Side-chain replacements in a minibinder against Pseudomonas peptide methionine sulfoxide reductase

The surface that the binder covered on this Pseudomonas peptide methionine sulfoxide reductase consisted mostly of β-strands and their connecting loops. The strands presented a phenylalanine, a tyrosine and a leucine among several lysines, with a polar loop and a helical arginine nearby. All structures and binding effects described here were computed, and none were measured.

Target sequence: MEDQRSKLINKIPLGTSKAKAFGRTYSISRSDFNTGKSIKVYAEELGGTDFISFNYYITENTALLKPCEMPQDKVMSFLREFELITQSS

Starting binder, 65 residues: MKIILLEIIPLDNGKAVAIYLVEEGRRKSVAGVLLDKDDNPIYVGDLPENYDSNKVAAEFRRIAQ

Modelled complex:
Amino acid sequence: MEDQRSKLINKIPLGTSKAKAFGRTYSISRSDFNTGKSIKVYAEELGGTDFISFNYYITENTALLKPCEMPQDKVMSFLREFELITQSS
Amino acid sequence: MKIILLEIIPLDNGKAVAIYLVEEGRRKSVAGVLLDKDDNPIYVGDLPENYDSNKVAAEFRRIAQ
Repeated sequence: MEDQRSKLINKIPLGTSKAKAFGRTYSISRSDFNTGKSIKVYAEELGGTDFISFNYYITENTALLKPCEMPQDKVMSFLREFELITQSS
Repeated sequence: MKIILLEIIPLDNGKAVAIYLVEEGRRKSVAGVLLDKDDNPIYVGDLPENYDSNKVAAEFRRIAQ
């Protein structure tokens, strides 16, 4: 079962990459556990102090987005606004 | 959707199980999340609403091996 949050989160590549959101640049890291049923995302602003941190869990009955030490609205705004910075053209 | 932490059950070696109640409209579910010593969510599974903490701890301890 997949929802809108799953689609947004799945745009984040596994491992470390770079993204832009809120006029800032982040180093963003995605780690998958439990065959993709548990996802950890951490984004740290390059040259600043902002960060985005959350876990996402998928079960048979539900999908849970659990922020780490921040409001859910901040995580959702990041997910809706981020753009990956790619090295290829 | 509303997510409520019900309890945290400490396990061995810095691991723990965090148990959440998830409410979505009229629908309720309970999920357990196995966390390692670095707070990585290495397993997640559904639990009954009337789960037994000791049985959950035993089951998740086996999974953590």

Each candidate was made from the best design so far, called the template, and compared with it.

1. With leucine in place of Ile3, serine in place of Val22 and methionine in place of Val44, the binder's affinity was predicted to decrease. Ile3 and Val22, on its first two strands, had both rested on target Leu64, while Val44 on the fourth lay against target Lys37, Tyr57 and Thr59. The candidate could not be placed reliably on the target. Serine may have left Leu64 less well covered, but the three effects could not be separated.

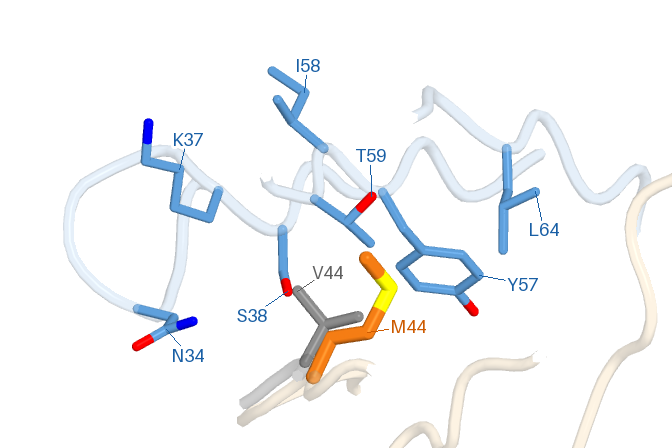
Methionine (orange) in place of binder Val44 (gray), with target residues including Lys37, Tyr57 and Thr59 in blue. Only one of the repeated predictions is pictured each time, with dashes for its possible hydrogen bonds; the text counts only contacts that most of the models share.

2. The variant with glutamine in place of both Tyr20 and Tyr43 and histidine in place of Val44 showed reduced binding in the prediction. Tyr20, on the binder's second strand, had lain across target Leu64 and Lys66, and Tyr43 on the fourth had met target Asn34. No dependable pose emerged. Trading two rings and a valine for more polar groups plausibly removed too much packing surface.

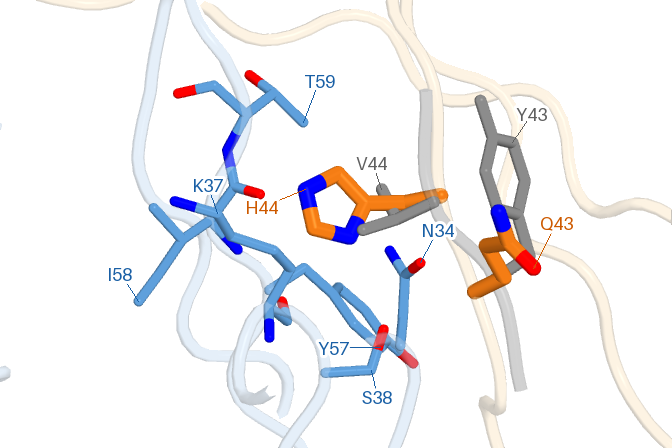
Histidine in place of Val44 and glutamine in place of Tyr43, laid onto the template's pose near target Asn34, Lys37, Tyr57 and Thr59.

3. Arginine in place of Leu35, modelled against the target, gave essentially no change in affinity. This leucine on the binder's third strand had made no lasting contact, whereas the longer arginine formed a hydrogen bond to target Tyr57. The bond may only have repaid the cost of ordering and partly desolvating a flexible side chain. The starting design remained the template.

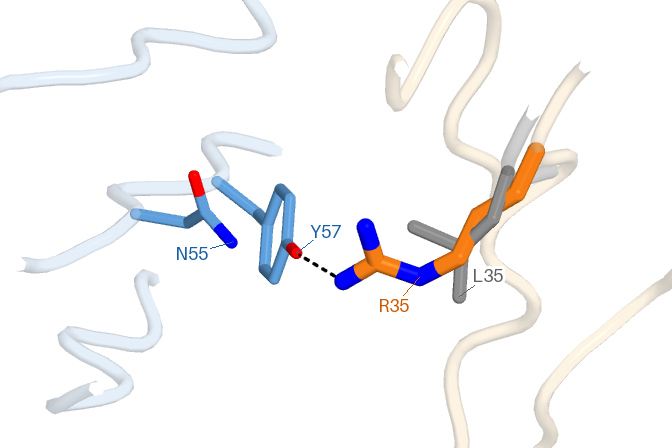
Arginine in place of Leu35, with target Asn55 and Tyr57.

4. With glutamine in place of Pro41, affinity was expected to fall. The proline, in the loop before the binder's fourth strand, had nestled against target Phe33, Ser38 and Tyr57 and made a backbone hydrogen bond to Ser38. This replacement alone left the binder without a convincing position. The rigid ring probably both fitted that site and held the backbone in its bonding geometry.

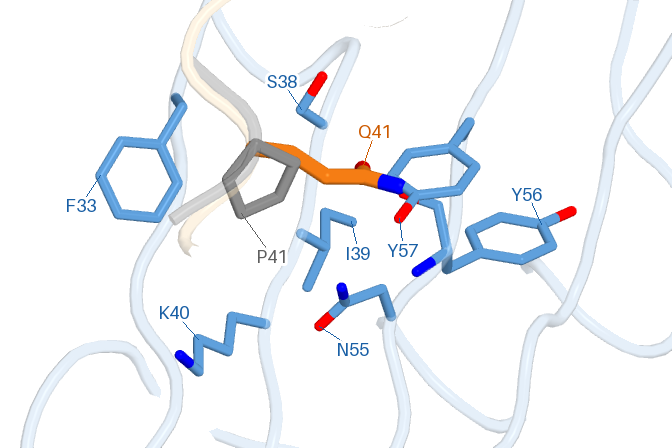
Glutamine in place of Pro41, laid onto the template's pose among target Phe33, Ser38 and Tyr57.

5. The candidate with threonine in place of Val22, tryptophan in place of Asn40 and tyrosine in place of Ile42 showed weaker predicted binding. The binder's loop residue Asn40 had touched target Phe33 and hydrogen-bonded to target Lys40, while Ile42 on the fourth strand only grazed target Phe33 and Asn34. The new arrangement was uncertain. Two large rings may have crowded Phe33, and threonine would have brought a hydroxyl beside target Leu64.

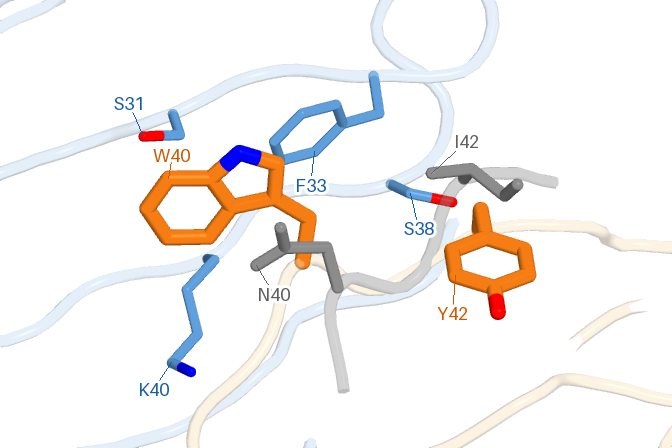
Tryptophan in place of Asn40 and tyrosine in place of Ile42, with target Phe33, Ser38 and Lys40.

6. Leucine in place of Ile3, aspartate in place of Tyr20 and tyrosine in place of Ala31 together gave a computed loss in affinity. Ala31, on the binder's third strand, had scarcely reached target Thr59. With no trustworthy pose, the cause stayed open. Aspartate might have seemed a partner for target Lys66, but a short carboxylate could hardly cover that lysine and Leu64 as the ring had.

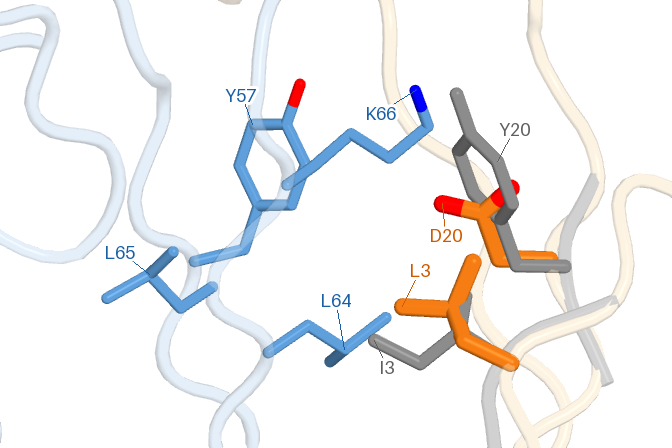
Leucine in place of Ile3 and aspartate in place of Tyr20, laid onto the template's pose beside target Leu64 and Lys66.

7. Given aspartate in place of Tyr20, isoleucine in place of Val33 and glutamine in place of Pro41, affinity was predicted to drop. Val33, on the binder's third strand, had leaned on target Tyr57, and the new contacts could not be established. Since the proline replacement had been unfavorable alone, this candidate said little about the other two.

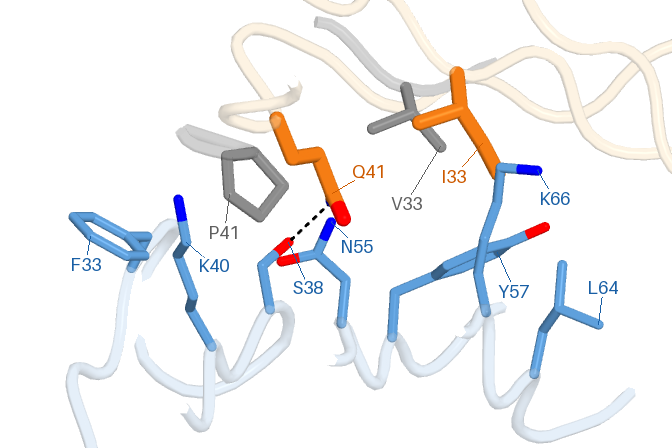
Glutamine in place of Pro41 and isoleucine in place of Val33, with target Phe33, Ser38 and Tyr57.

8. The variant with glutamate in place of Ile3 and phenylalanine in place of both Tyr20 and Tyr43 showed reduced binding in the model. It adopted no well-defined pose. Putting a charge where isoleucine had covered target Leu64 seemed the likeliest cause, although the loss of the two tyrosine hydroxyls could also have mattered.

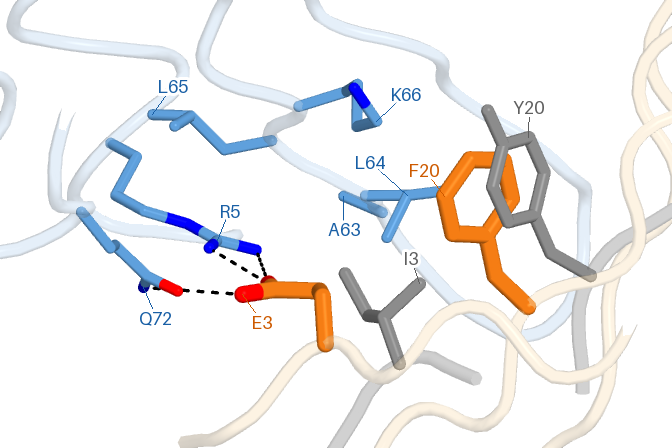
Glutamate in place of Ile3 and phenylalanine in place of Tyr20, with target Leu64, Leu65 and Lys66.

9. Glutamine in place of Met1, assessed against the target, gave a predicted gain in affinity. At the binder's N-terminus, methionine had simply rested against target Arg5. Glutamine hydrogen-bonded to that arginine and to the backbone of target Ala63 and Leu65, and binder Ala31 settled against target Leu64. An amide, able to both donate and accept hydrogen bonds, apparently suited this polar spot better than a thioether. This candidate became the template.

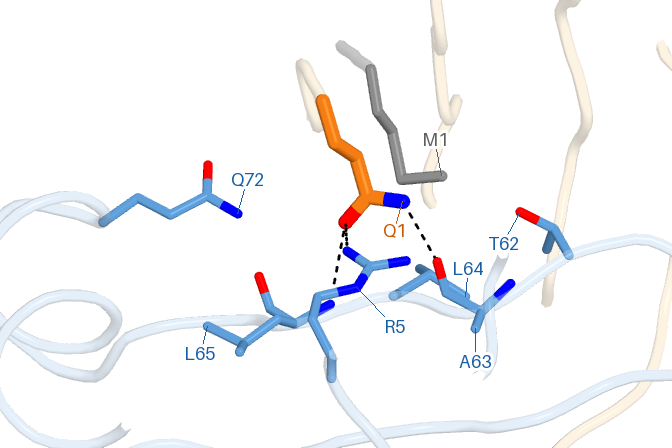
Glutamine in place of Met1, with target Arg5, Ala63 and Leu65.

10. With valine in place of Ile3, affinity was expected to stay about level. In the new template, Ile3 reached target Leu64, Leu65 and Lys66, of which valine kept only Leu64. Binder Gln1 gained a contact with that leucine as Ala31 lost one. A smaller branched side chain seemed sufficient to cover Leu64, but the replacement was not kept.

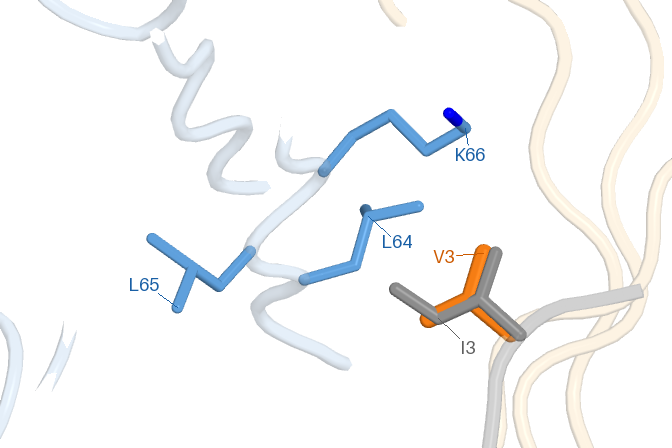
Valine in place of Ile3, with target Leu64, Leu65 and Lys66.

11. The variant with arginine in place of Leu35, now alongside Gln1, showed practically unchanged predicted binding. Arginine again hydrogen-bonded to target Tyr57 where leucine had no steady partner. The extra bond again brought no evident benefit, perhaps because water served both groups equally well, and the template stood.

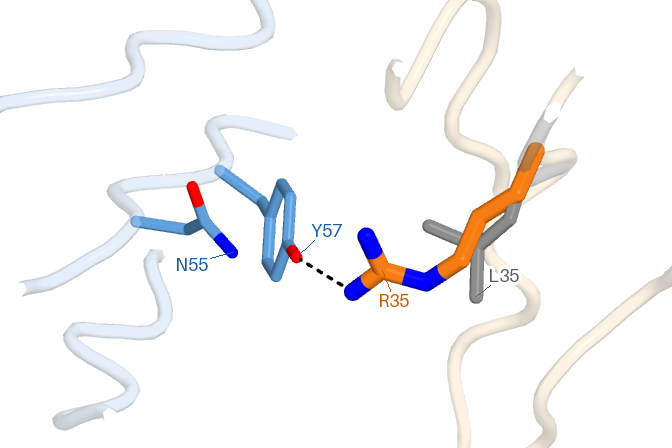
Arginine in place of Leu35, beside target Asn55 and Tyr57.

12. Glutamate in place of Asp46, modelled against the target, gave a loss in affinity. From the binder's fourth strand, aspartate had packed against and hydrogen-bonded to target Thr59 and Asn61, and had also bonded to the backbone of Glu60 and Asn61. Glutamate kept most of this but lost the Glu60 backbone bond, and binder Val44 came away from Thr59. The close approach to Glu60's negative charge also disappeared, so the shorter side chain's fit to this loop seemed to outweigh that repulsion.

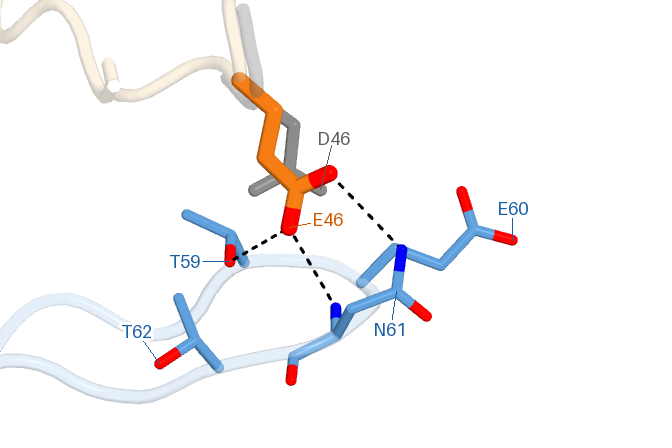
Glutamate in place of Asp46, with target Thr59, Glu60 and Asn61.

13. With proline in place of Gln1, serine in place of Ala31 and valine in place of Pro41, affinity was predicted to fall sharply. No credible complex was obtained. The replacements put at risk the hydrogen bonds around target Arg5, a small nonpolar contact with target Leu64, and the fit against target Phe33, Ser38 and Tyr57. The result agreed with a need for Pro41 without isolating it.

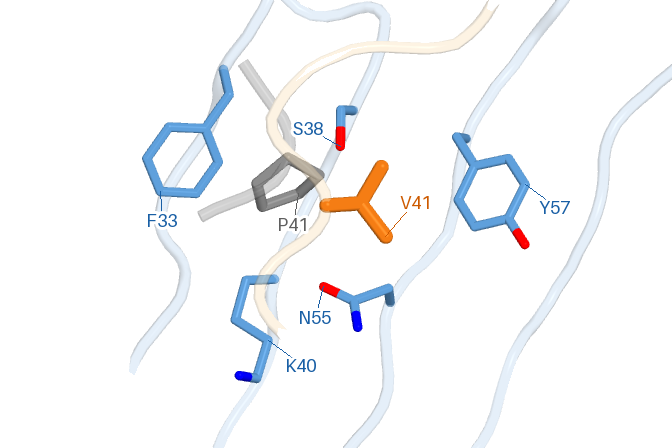
Valine in place of Pro41, with target Phe33, Ser38 and Tyr57.

14. The candidate with alanine in place of Val33, arginine in place of Leu35 and leucine in place of Ile42 showed improved predicted binding. Alanine retained the contact with target Tyr57, which arginine only brushed, and leucine lay against target Phe33 where isoleucine had hardly reached it. Binder Asp39 gained a backbone hydrogen bond to target Asn55, and Pro41 added contacts with target Lys40 and Asn55. In exchange, binder Gln1 lost its bond to target Leu65, Asn40 its bond to target Lys40, and Ala31 its contact with target Leu64. The loop around Pro41 may have seated more closely, though no single replacement could be credited. All three passed into the template.

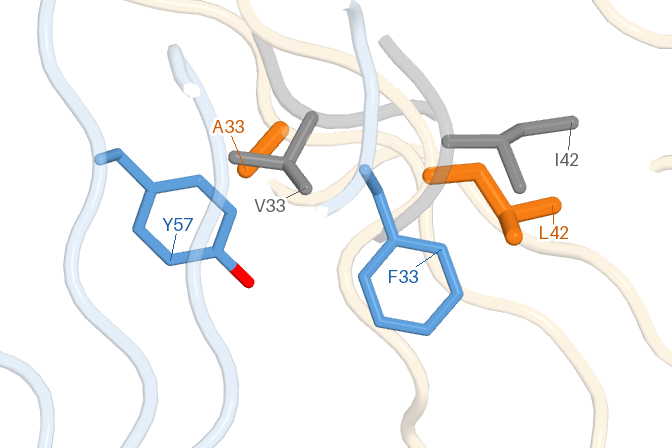
Leucine in place of Ile42 and alanine in place of Val33, with target Phe33 and Tyr57.

15. Lysine in place of Gln1, alanine in place of Tyr20 and aspartate in place of Tyr43 gave a large computed loss in affinity. The binder's position became uncertain. Lysine would have set a positive charge beside target Arg5, where glutamine had hydrogen-bonded, and the other replacements removed the rings that covered target Leu64, Lys66 and Asn34. Any of these could have contributed.

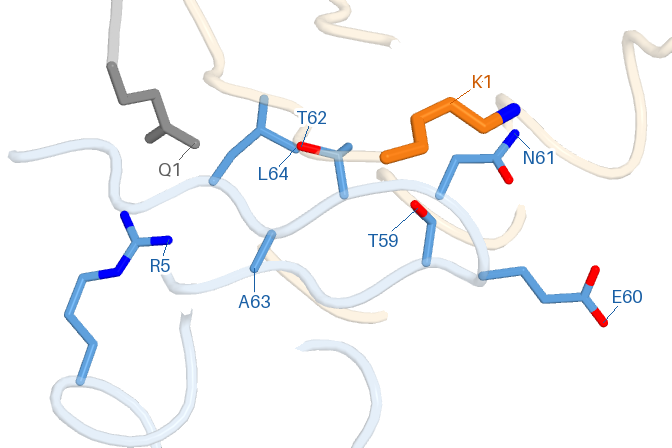
Lysine in place of Gln1, laid onto the template's pose near target Arg5, Thr62 and Ala63.

16. With valine in place of Ile3 in the current template, affinity was predicted to stay roughly where it was. Isoleucine had touched target Leu64 and Lys66, and valine held only Leu64. As before, this suggested that the leucine was the partner that mattered. The template kept Ile3.

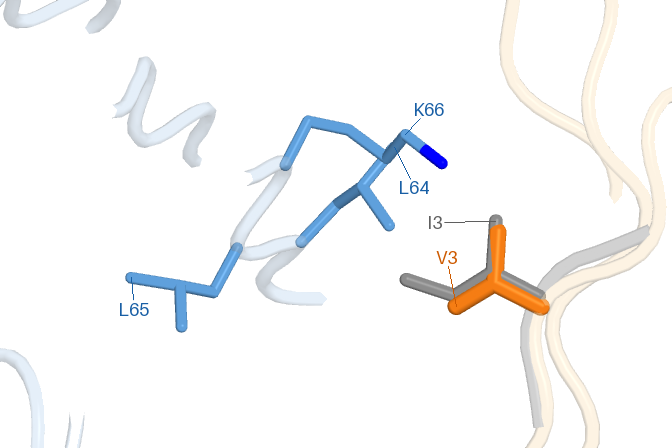
Valine in place of Ile3, beside target Leu64, Leu65 and Lys66.

17. The variant with tyrosine in place of Leu42 showed greatly reduced binding in the prediction. Both side chains lay against target Phe33, so the contacts did not explain the loss. The larger, stiffer ring or its hydroxyl may have been hard to accommodate, which would also fit the fifth candidate, where tyrosine occupied the same position.

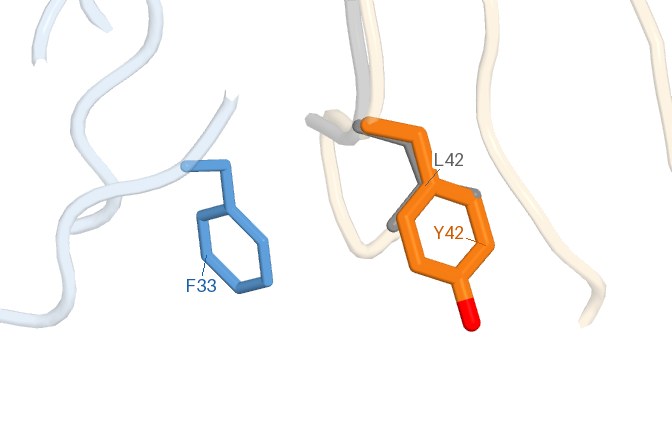
Tyrosine in place of Leu42, with target Phe33.

18. Serine in place of Ala16, glutamate in place of Gly45 and phenylalanine in place of Tyr51, modelled together, gave a gain in affinity. Binder position 16, on the second strand, and position 51, in a loop, had no persistent target contact before or after. Position 45, on the fourth strand, only skimmed target Thr59 in either form. The contacts therefore offered no explanation. Replacing a flexible glycine may have steadied the strand carrying Val44 and Asp46, but that was not tested alone. All three replacements were kept.

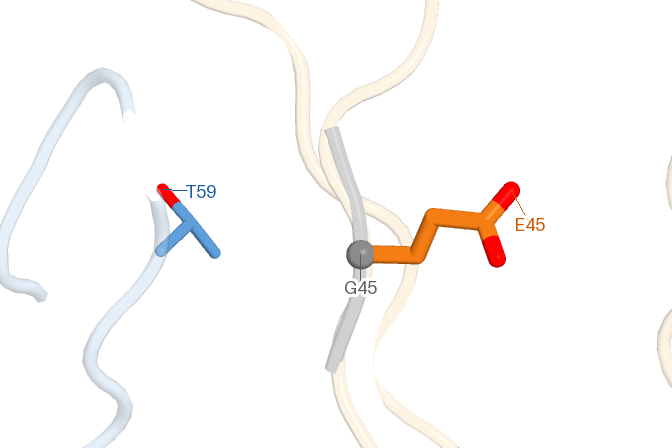
Glutamate in place of Gly45, with target Thr59.

That last candidate was the best overall, with a confidently modelled interface and predicted binding far better than at the start. It carried Gln1, Ser16, Ala33, Arg35, Leu42, Glu45 and Phe51.

Final binder: QKIILLEIIPLDNGKSVAIYLVEEGRRKSVAGALRDKDDNPLYVEDLPENFDSNKVAAEFRRIAQ

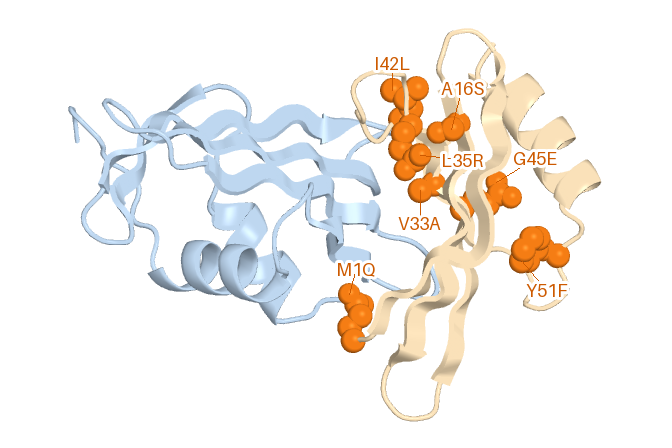
The whole final complex, with the target in pale blue, the binder in pale orange and the side chains that differ from the start as orange spheres.

Taken together, the predictions favored nonpolar cover over the target's strands and well-fitted hydrogen bonds around it. Binder Pro41 sat against target Phe33, Ser38, Lys40, Asn55 and Tyr57, supported by an aliphatic Leu42 on Phe33 and by the small Ala33 and Val44 on Tyr57. Target Leu64 was covered by binder Tyr20, Val22 and a branched residue at position 3, where isoleucine and valine served about equally. Among the polar contacts, the predictions preferred a neutral amide at position 1, facing target Arg5 and the Ala63 backbone, and the short carboxylate of Asp46 against the target loop from Thr59 to Asn61. In the final model, binder Glu24 and Ser29 also engaged target Thr62.

The clearest things to avoid, each shown by a single replacement, were glutamine at binder position 41, tyrosine at 42 and glutamate at 46. The predictions also went against small polar or charged residues over target Leu64 and against giving up binder Tyr20 or Tyr43, although that evidence came only from combined replacements.